Side-chain requirements of a nanobody designed against a bacterial DUF86 domain-containing protein

A surface that mixes charged and nonpolar side chains poses two chemical problems at once: a binder has to cover the nonpolar groups closely, and it has to offer partners to any charges that it shields from water. The largely helical site studied here, on a bacterial DUF86 domain-containing protein, was such a surface. Structures and effects on binding alike came from scored predictions, not from measurement.

Target sequence: MRPKRTPRTLEQIGDAASFVLSVTEGKTLADYAADRLLRQAVERNLEIIGEAVGRLGRDAPETVSRLSEHERIMAFRNVLIHGYDLVDDELVWDTIKTKLPVLLSEVDALLKERSR

Starting nanobody sequence: QVQLQESGGGLVQPGSSLRLSCAASGFTFEYSNMHWVRQAPGKGPEWVSIIRSRDNSANYATSVKGRFSISRDNPSKTLYLQMNSLRPEDSAVYYCAREKSFFDDPYSVDSLAYRGQGTQVTVSS

Predicted structure:
């Protein structure tokens, strides 16, 4: 028996957020908008984050409530339905620059609490 | 700072045409989805149209489809609404809008931000 889904789910969120921050490091919105491979990679990992926060909300509501904007993240579903023609690249870029660093910091803090 | 400034409204007769403009600044217009929203006196806001940044595809509210055409000019950071065959029920203040957040539901009027004073369109005989 593995206790075990909450720490794993937190690790999945952190991994996806860290990946997006890494691959966009040093780039501009113009670089991002021009690079379909980068956009698709980022969008897939934002989708992974939304799904994982949703699972965390079902499995560990007290934990998920400590993630800023968790309710908005759980409502995230845009890329699953119609692909990339609905996506607003400026808003994705804003999320990468202003929201993902906070999310990663919060996830890391929660993981440290559990490993003590 | 985000600024949106609408213009081009006026008083016209039924069946007339008008072209609205929206000058945008303070954000990267060319990578943003842009919308038109209208609000008649005593009513809530009504979504009118979208134009998407990636492919310039557009959608329209059923009430205006076939009569209105949304377009954009990215070098001048200007959004347009061509309104043909105007009817009295099109009378409203028209606002251009951008989407508020990536995490918000993109299909909701509540997910849109209006920042300008709007432009009045009045259709009467």
């Amino acid at each position: 028996m593995r206790p075990k889904r909450t720490p794993r789910t937190l690790e999945q969120i952190g991994d996806a957020a860290s990946f997006v921050l890494s691959v966009t490091e040093g780039k501009t919105l113009a670089d991002y908008a021009a690079d379909r491979l980068l956009r698709q990679a980022v969008e897939r990992n934002l989708e992974i984050i939304g799904e994982a926060v949703g699972r965390l909300g079902r499995d560990a509501p007290e934990t998920v409530s400590r993630l800023s904007e968790h309710e908005r993240i759980m409502a995230f579903r845009n890329v699953l339905i119609h692909g990339y023609d609905l996506v607003d690249d400026e808003l994705v870029w804003d999320t990468i620059k202003t929201k993902l660093p906070v999310l990663l910091s919060e996830v890391d803090a929660l993981l440290k609490e559990r490993s003590r | 700072q985000v600024q949106l400034q609408e213009s081009g409204g006026g008083l016209v007769q039924p069946g007339s045409s008008l072209r609205l403009s929206c000058a945008a600044s303070g954000f990267t217009f060319e990578y943003s989805n842009m919308h038109w929203v209208r609000q008649a006196p005593g009513k809530g806001p009504e979504w009118v149209s979208i134009i998407r940044s990636r492919d310039n595809s557009a959608n329209y509210a059923t009430s205006v489809k076939g009569r209105f055409s949304i377009s954009r000019d990215n070098p001048s950071k200007t959004l347009y609404l061509q309104m043909n065959s105007l009817r009295p029920e099109d009378s409203a203040v028209y606002y251009c809008a951008r989407e508020k957040s990536f995490f918000d539901d993109p299909y909701s009027v509540d997910s849109l931000a209006y920042r300008g004073q709007g432009t009045q369109v009045t259709v009467s005989s």

Residues were numbered sequentially along each chain, not by an antibody scheme. In the starting model, the binder's CDR1 loop lay against target L29, A30 and A33 and formed hydrogen bonds along the acidic stretch from L86 to E90. CDR2 reached target E43 and D89, while CDR3 covered a nonpolar patch around target F76 and L91 and formed salt bridges with R72 and E90. Each variant was made from, and compared with, the best design so far, termed the incumbent. Mutated positions always refer to the binder.

The mutation Y to W at position 31 was inferior to the starting design by the score. The CDR1 tyrosine had rested on target L29, A30 and A33, with its backbone hydrogen-bonded to that of E90. The variant could not be placed reliably on the target, so the contacts of the tryptophan were unknown. Its larger ring may have fitted poorly where the two backbones came so close.

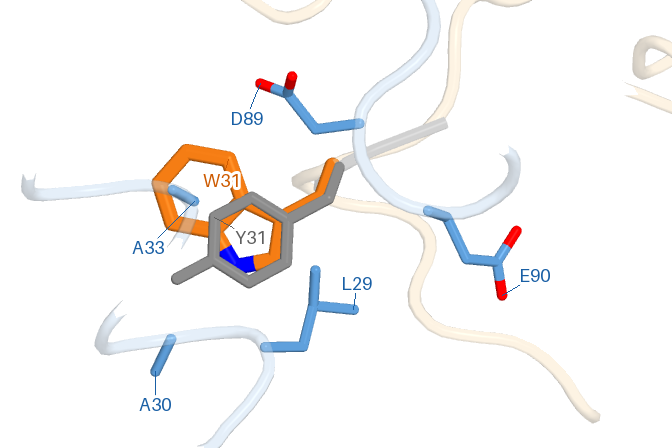
Y to W at position 31, with the old side chain in gray, the new one in orange, and target L29, A30, A33, D89 and E90 in blue. Only one of the repeated predictions is pictured each time, with dashes for its possible hydrogen bonds; the discussion ignores those that don't recur across predictions.

Changing S to R at position 32 also gave an inferior score. The CDR1 serine had formed a hydrogen bond with target E90, and no dependable binding geometry emerged with arginine. Although a positive charge would seem to suit this acidic stretch, the long side chain may have lacked room in a space that serine could occupy.

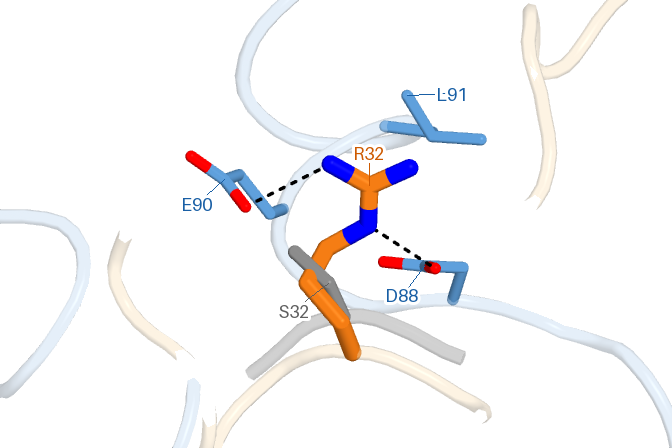
S to R at position 32, near target D88, E90 and L91.

A variant combining S to R at position 32, R to G at position 54 and F to R at position 102 was inferior by the score, and its placement was uncertain. Besides replacing S32 again, it removed the CDR2 arginine that had formed salt bridges with target E43 and D89. It also put a charge where the CDR3 phenylalanine had sat among target L46, F76, L91 and V92. Each change was plausibly harmful, but their shares could not be separated.

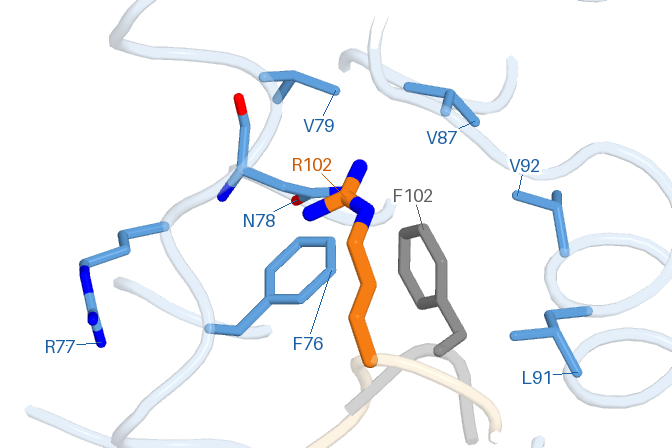
F to R at position 102, overlaid on the earlier design's pose, with target residues including F76, V79, L91 and V92.

Pairing R to M at position 54 with E to H at position 99 left the score about level, and the starting design was kept. M54 gave up the salt bridges to target E43 and D89 and only grazed R39, whose positive charge had been close to the arginine. In CDR3, H99 lay against target L91 and removed a negative charge from beside D88. Binder Y107 gained contact with target H82, while binder R52 lost L86. Relief of two repulsions may have offset the lost attractions.

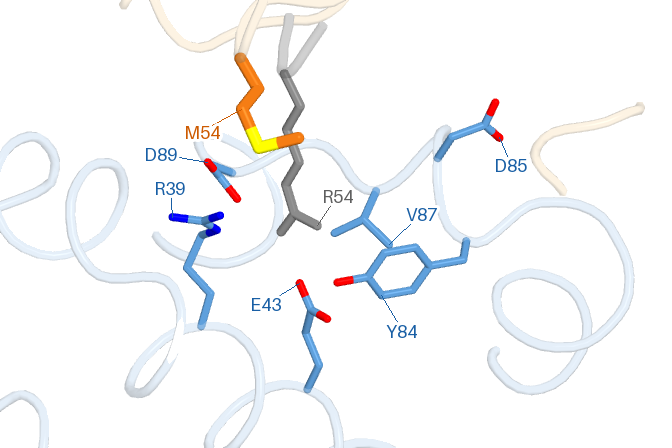
R to M at position 54, with target R39, E43, Y84, D85, V87 and D89.

The score was inferior for R to E at position 98 together with D to S at positions 104 and 105, all in CDR3. Binder R98 had been paired with target E90 and binder D104 with target R72, whereas D105 had no stable partner. The new complex was too uncertain to interpret. A likely burden was the removal of both salt bridges, with an acid now in the position that had faced E90.

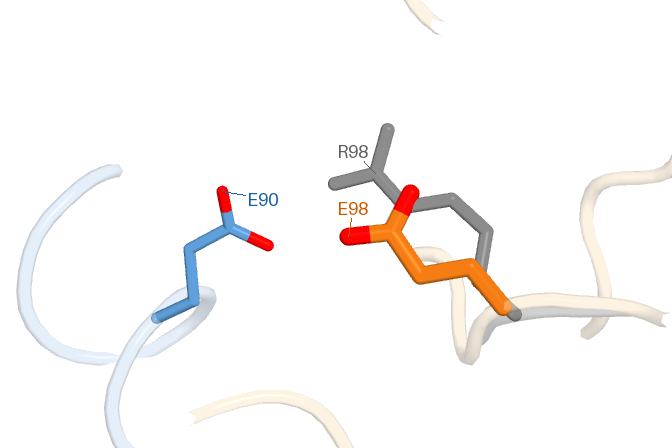
R to E at position 98, superimposed on the earlier design's pose beside target E90.

With T to W at position 28, the score was essentially unchanged, and the mutation was not retained. Like threonine, tryptophan at this CDR1 position touched target L29 and made a backbone hydrogen bond to E90. It also leaned against E90, but the added surface brought no evident gain in predicted binding.

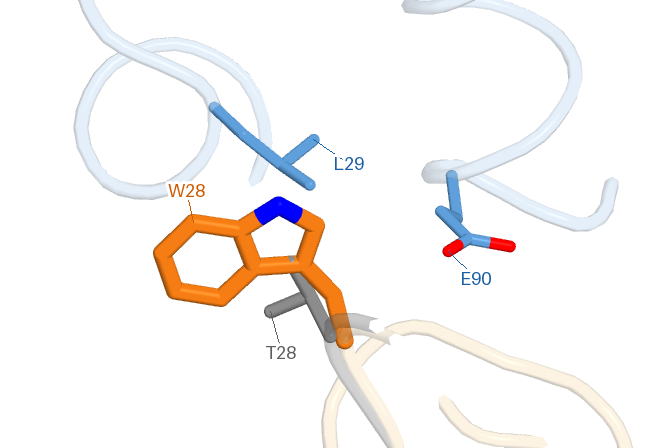
T to W at position 28, next to target L29 and E90.

The combination of T to N at position 28 and F to M at position 102 proved superior by the score and became the incumbent. N28 lay against target L29 and E90 without the earlier backbone hydrogen bond, and binder Y31 now also packed against E90. M102 kept the contacts with target L46, F76, L91 and V92 and extended to T95. A flexible nonpolar chain may have settled well into this patch, but the gain could equally have come from CDR1.

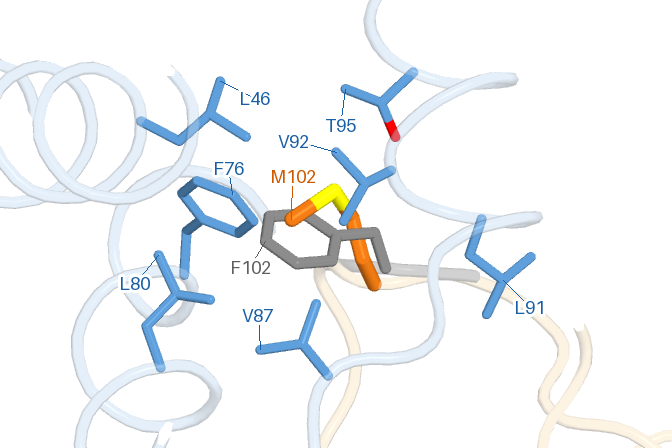
F to M at position 102, among target L46, F76, L80, V87, L91, V92 and T95.

Introducing Y to H at position 31, N to K at position 33 and F to M at position 103 made the design far inferior by the score, with no trustworthy model of the complex. Binder Y31 had covered target L29, A30, A33 and E90, and binder F103 had touched F76 and T95. Binder N33 had rested against target D88, hydrogen-bonding to it through the main chain and to the backbone of L86 through the side chain. Lysine probably could not reproduce the geometry of that short amide, although the two aromatic replacements may also have contributed.

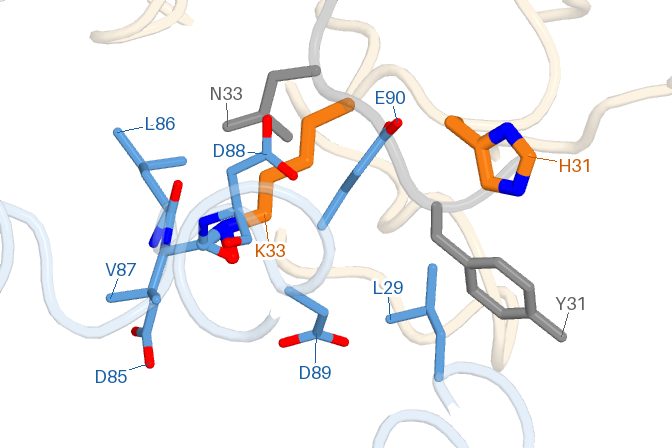
Y to H at position 31 and N to K at position 33, with target L29 and the stretch from D85 to E90.

A variant carrying R to Y at position 52, F to I at position 103 and D to N at position 104 was likewise far inferior. In the incumbent, R52 of CDR2 had lain against target D85 and L86, F103 had met target F76 and T95, and D104 no longer had a steady partner. The variant's orientation remained unresolved. Losing a positive charge near D85 or an aromatic ring near F76 may have mattered, but the old contacts did not single out a cause.

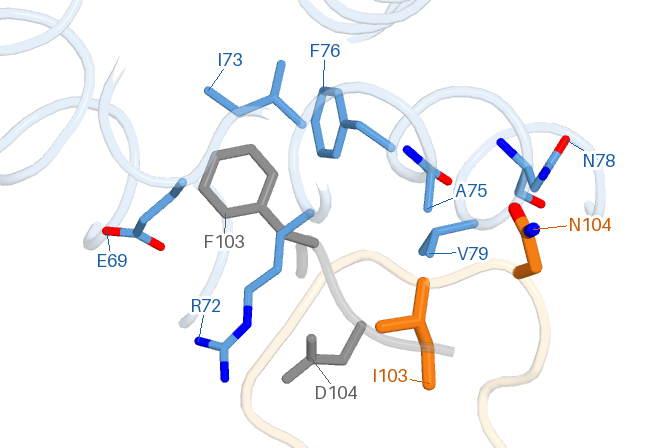
F to I at position 103 and D to N at position 104, overlaid on the earlier design's pose, with target residues including R72, F76 and N78.

Together, Y to A at position 31, R to F at position 54 and M to F at position 102 gave a far inferior score and no reliable complex. Alanine removed the ring that had covered target L29, A30 and A33, and F54 could not replace the salt bridges to target E43 and D89. These were likelier causes than F102, which the nonpolar patch had accommodated in the starting design.

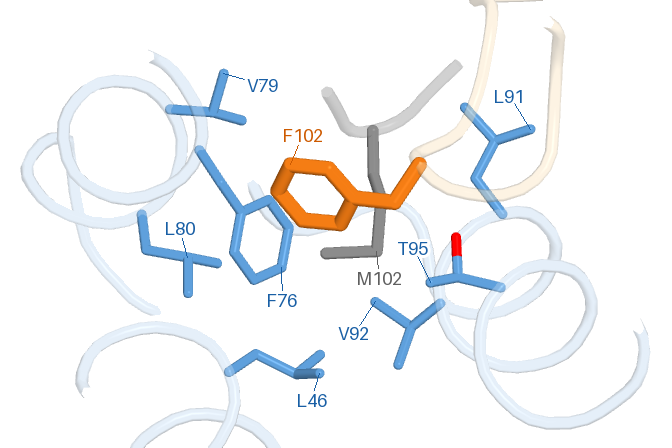
M to F at position 102, superimposed on the earlier design's pose, with target residues including L46, F76, L91 and V92.

On its own, M to W at position 102 was inferior by the score. Tryptophan kept contact with target F76 and T95 but lost L46, L91 and V92, meeting K99 and L100 instead. This shift suggested that the indole was too bulky for a recess that accepted both methionine and phenylalanine.

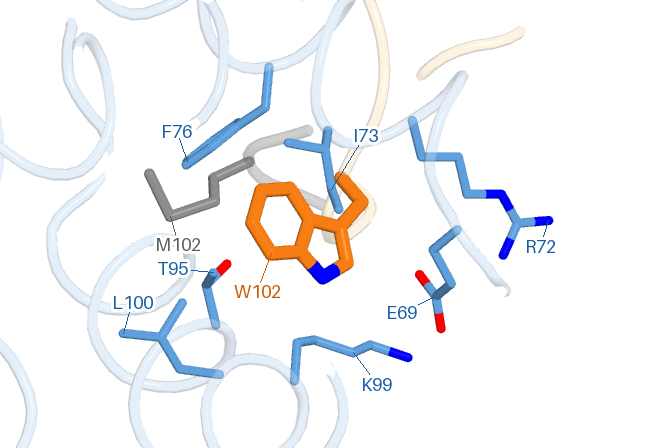
M to W at position 102, with the old binder laid onto the new pose and target residues including F76, T95, K99 and L100.

The variant with N to G at position 56, S to E at position 101 and M to F at position 102 scored as superior, and all three mutations were carried forward. Position 56 in CDR2 had no stable contact before or after. In CDR3, S101 had only brushed target L91, whereas E101 formed a salt bridge with R72. F102 left target L46 but added A75, N78 and V79 to the other contacts of the methionine. Binder D104 gained hydrogen bonds to target N78 and H82, and binder Y31 a backbone bond to D89, while binder F103 lost F76. The new charge pair may have helped to reseat the loop, although its effect was not isolated.

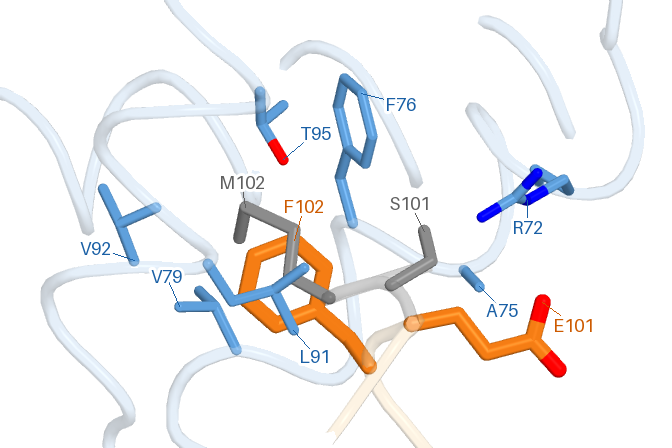
M to F at position 102 and S to E at position 101, with target residues including R72, A75, F76, V79 and L91.

Combining E to R at position 99, E to S at position 101 and S to N at position 108 produced a design inferior by the score. R99 removed the like-charge pairing with target D88, touched L91 and hydrogen-bonded to the backbone of L86. S101, however, lost the salt bridge and only skimmed target R72 and L91, while position 108 remained without a steady contact. Elsewhere, binder N33, F103 and Y107 gained interactions, and Y31, R52 and R54 lost some. The result was consistent with a useful role for the bridge to R72, though the bulk of R99 might also have been responsible.

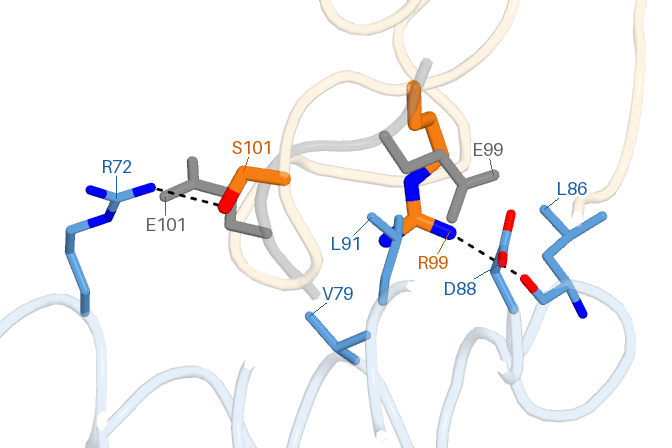
E to R at position 99 and E to S at position 101, with target R72, V79, L86, D88 and L91.

The mutations N to H at position 28 and D to Q at position 104 scored on a par with the incumbent and were not adopted. H28 touched target L29 and E90 as asparagine had. Q104 exchanged a hydrogen bond with target N78 for packing against I81 and kept the backbone bond to H82. A negative charge at position 104 thus appeared dispensable in this setting.

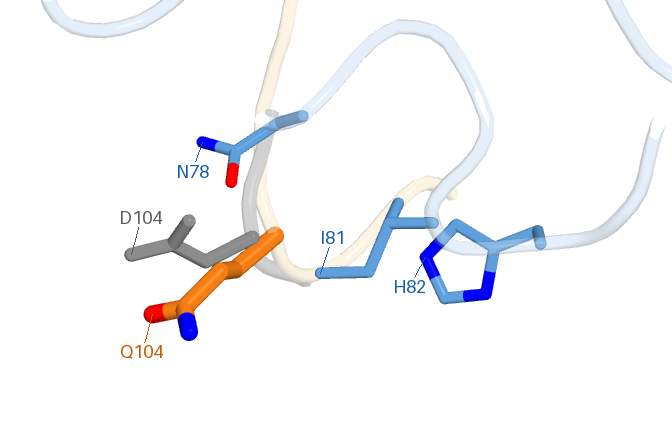
D to Q at position 104, beside target N78, I81 and H82.

For I to A at position 50, R to M at position 54 and D to R at position 104, the score was far inferior and the binding mode could not be established. Binder I50 had made no steady target contact but may have supported the neighbouring loops. R54 had bonded to target E43, D89 and the backbone of Y84, and D104 to target N78 and H82. Because M54 had earlier been tolerated alongside H99, the large drop could not simply be assigned to position 54.

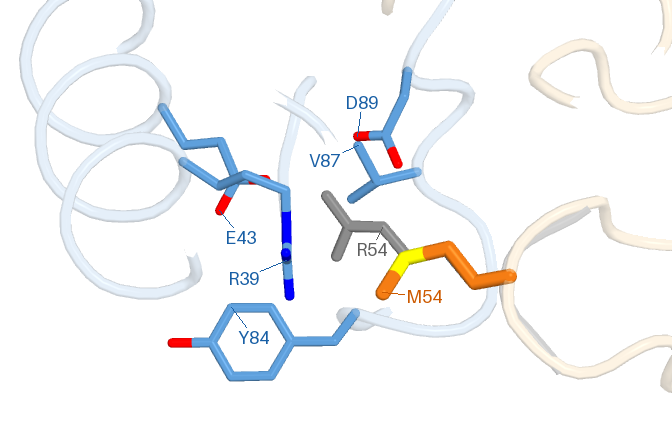
R to M at position 54, overlaid on the earlier design's pose, with target R39, E43, Y84, V87 and D89.

The single mutation E to I at position 99 was superior by the score and was retained. Glutamate had held a negative charge near target D88, whereas isoleucine packed against L91. Binder F102 gained contact with target L86 and binder P106 with V79, and the hydrogen bond from binder R54 moved from the backbone of target Y84 to its side chain. Binder Y31 and R52 ceased to pack against target E90 and L86, respectively. Exchanging a repulsion for a nonpolar contact was the probable benefit. Histidine and arginine had also reached L91 without an overall gain, but both were more polar and came with mutations that removed salt bridges.

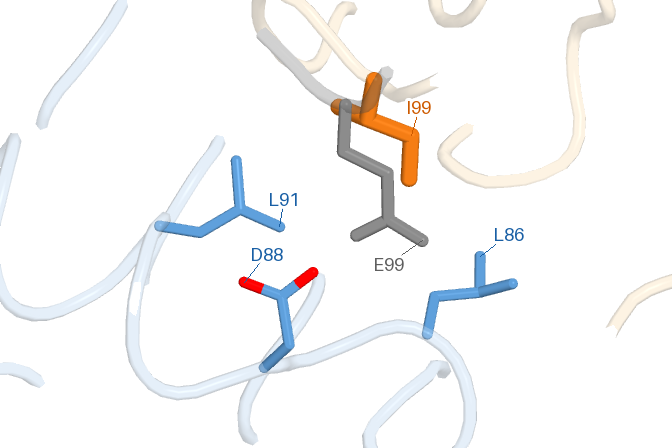
E to I at position 99, near target L86, D88 and L91.

Changing Y to F at position 107 gave an inferior score. The CDR3 tyrosine had lain on target G83, D85 and L86 and hydrogen-bonded to D85. Phenylalanine lacked that bond and settled against Y84 and L86. Binder R54 also lost its hydrogen bond to target Y84, although binder F102 gained contact with V87. Since only a hydroxyl had been removed, that group probably helped to hold the ring in place.

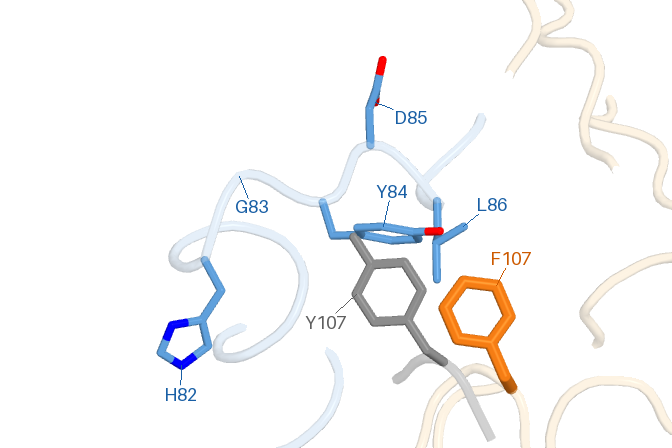
Y to F at position 107, with target H82, G83, Y84, D85 and L86.

The best design overall carried T to N at position 28, N to G at position 56, E to I at position 99 and S to E at position 101, with position 102 back at its original phenylalanine. It was far superior to the starting design by the score, and its interface was predicted with confidence.

Final nanobody sequence: QVQLQESGGGLVQPGSSLRLSCAASGFNFEYSNMHWVRQAPGKGPEWVSIIRSRDGSANYATSVKGRFSISRDNPSKTLYLQMNSLRPEDSAVYYCARIKEFFDDPYSVDSLAYRGQGTQVTVSS

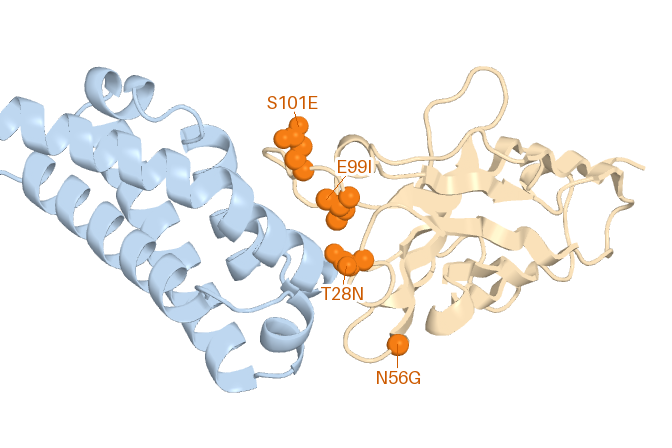
The whole final complex, with the target in pale blue, the binder in pale orange and the side chains that differ from the start as orange spheres.

The predictions favored a binder that covered the target's nonpolar patch and matched the charges around it. For the patch, this meant phenylalanine or methionine at position 102 against target F76 and L91, isoleucine at 99 against L91, and P106 on V79. Around it, the preferred design set R52 against target D85, R54 against E43 and D89, R98 against E90 and E101 against R72, although none of these pairs was tested alone. Binder Y31 covered target L29, A30 and A33, N33 hydrogen-bonded to target L86 and D88, and Y107 offered its hydroxyl to target D85. Positions 28 and 104 allowed some variation. The predictions disfavored tryptophan at 31 or 102, arginine at 32, an acid at 99 beside target D88 and loss of the hydroxyl at 107, as well as most combinations that replaced several established contacts at once.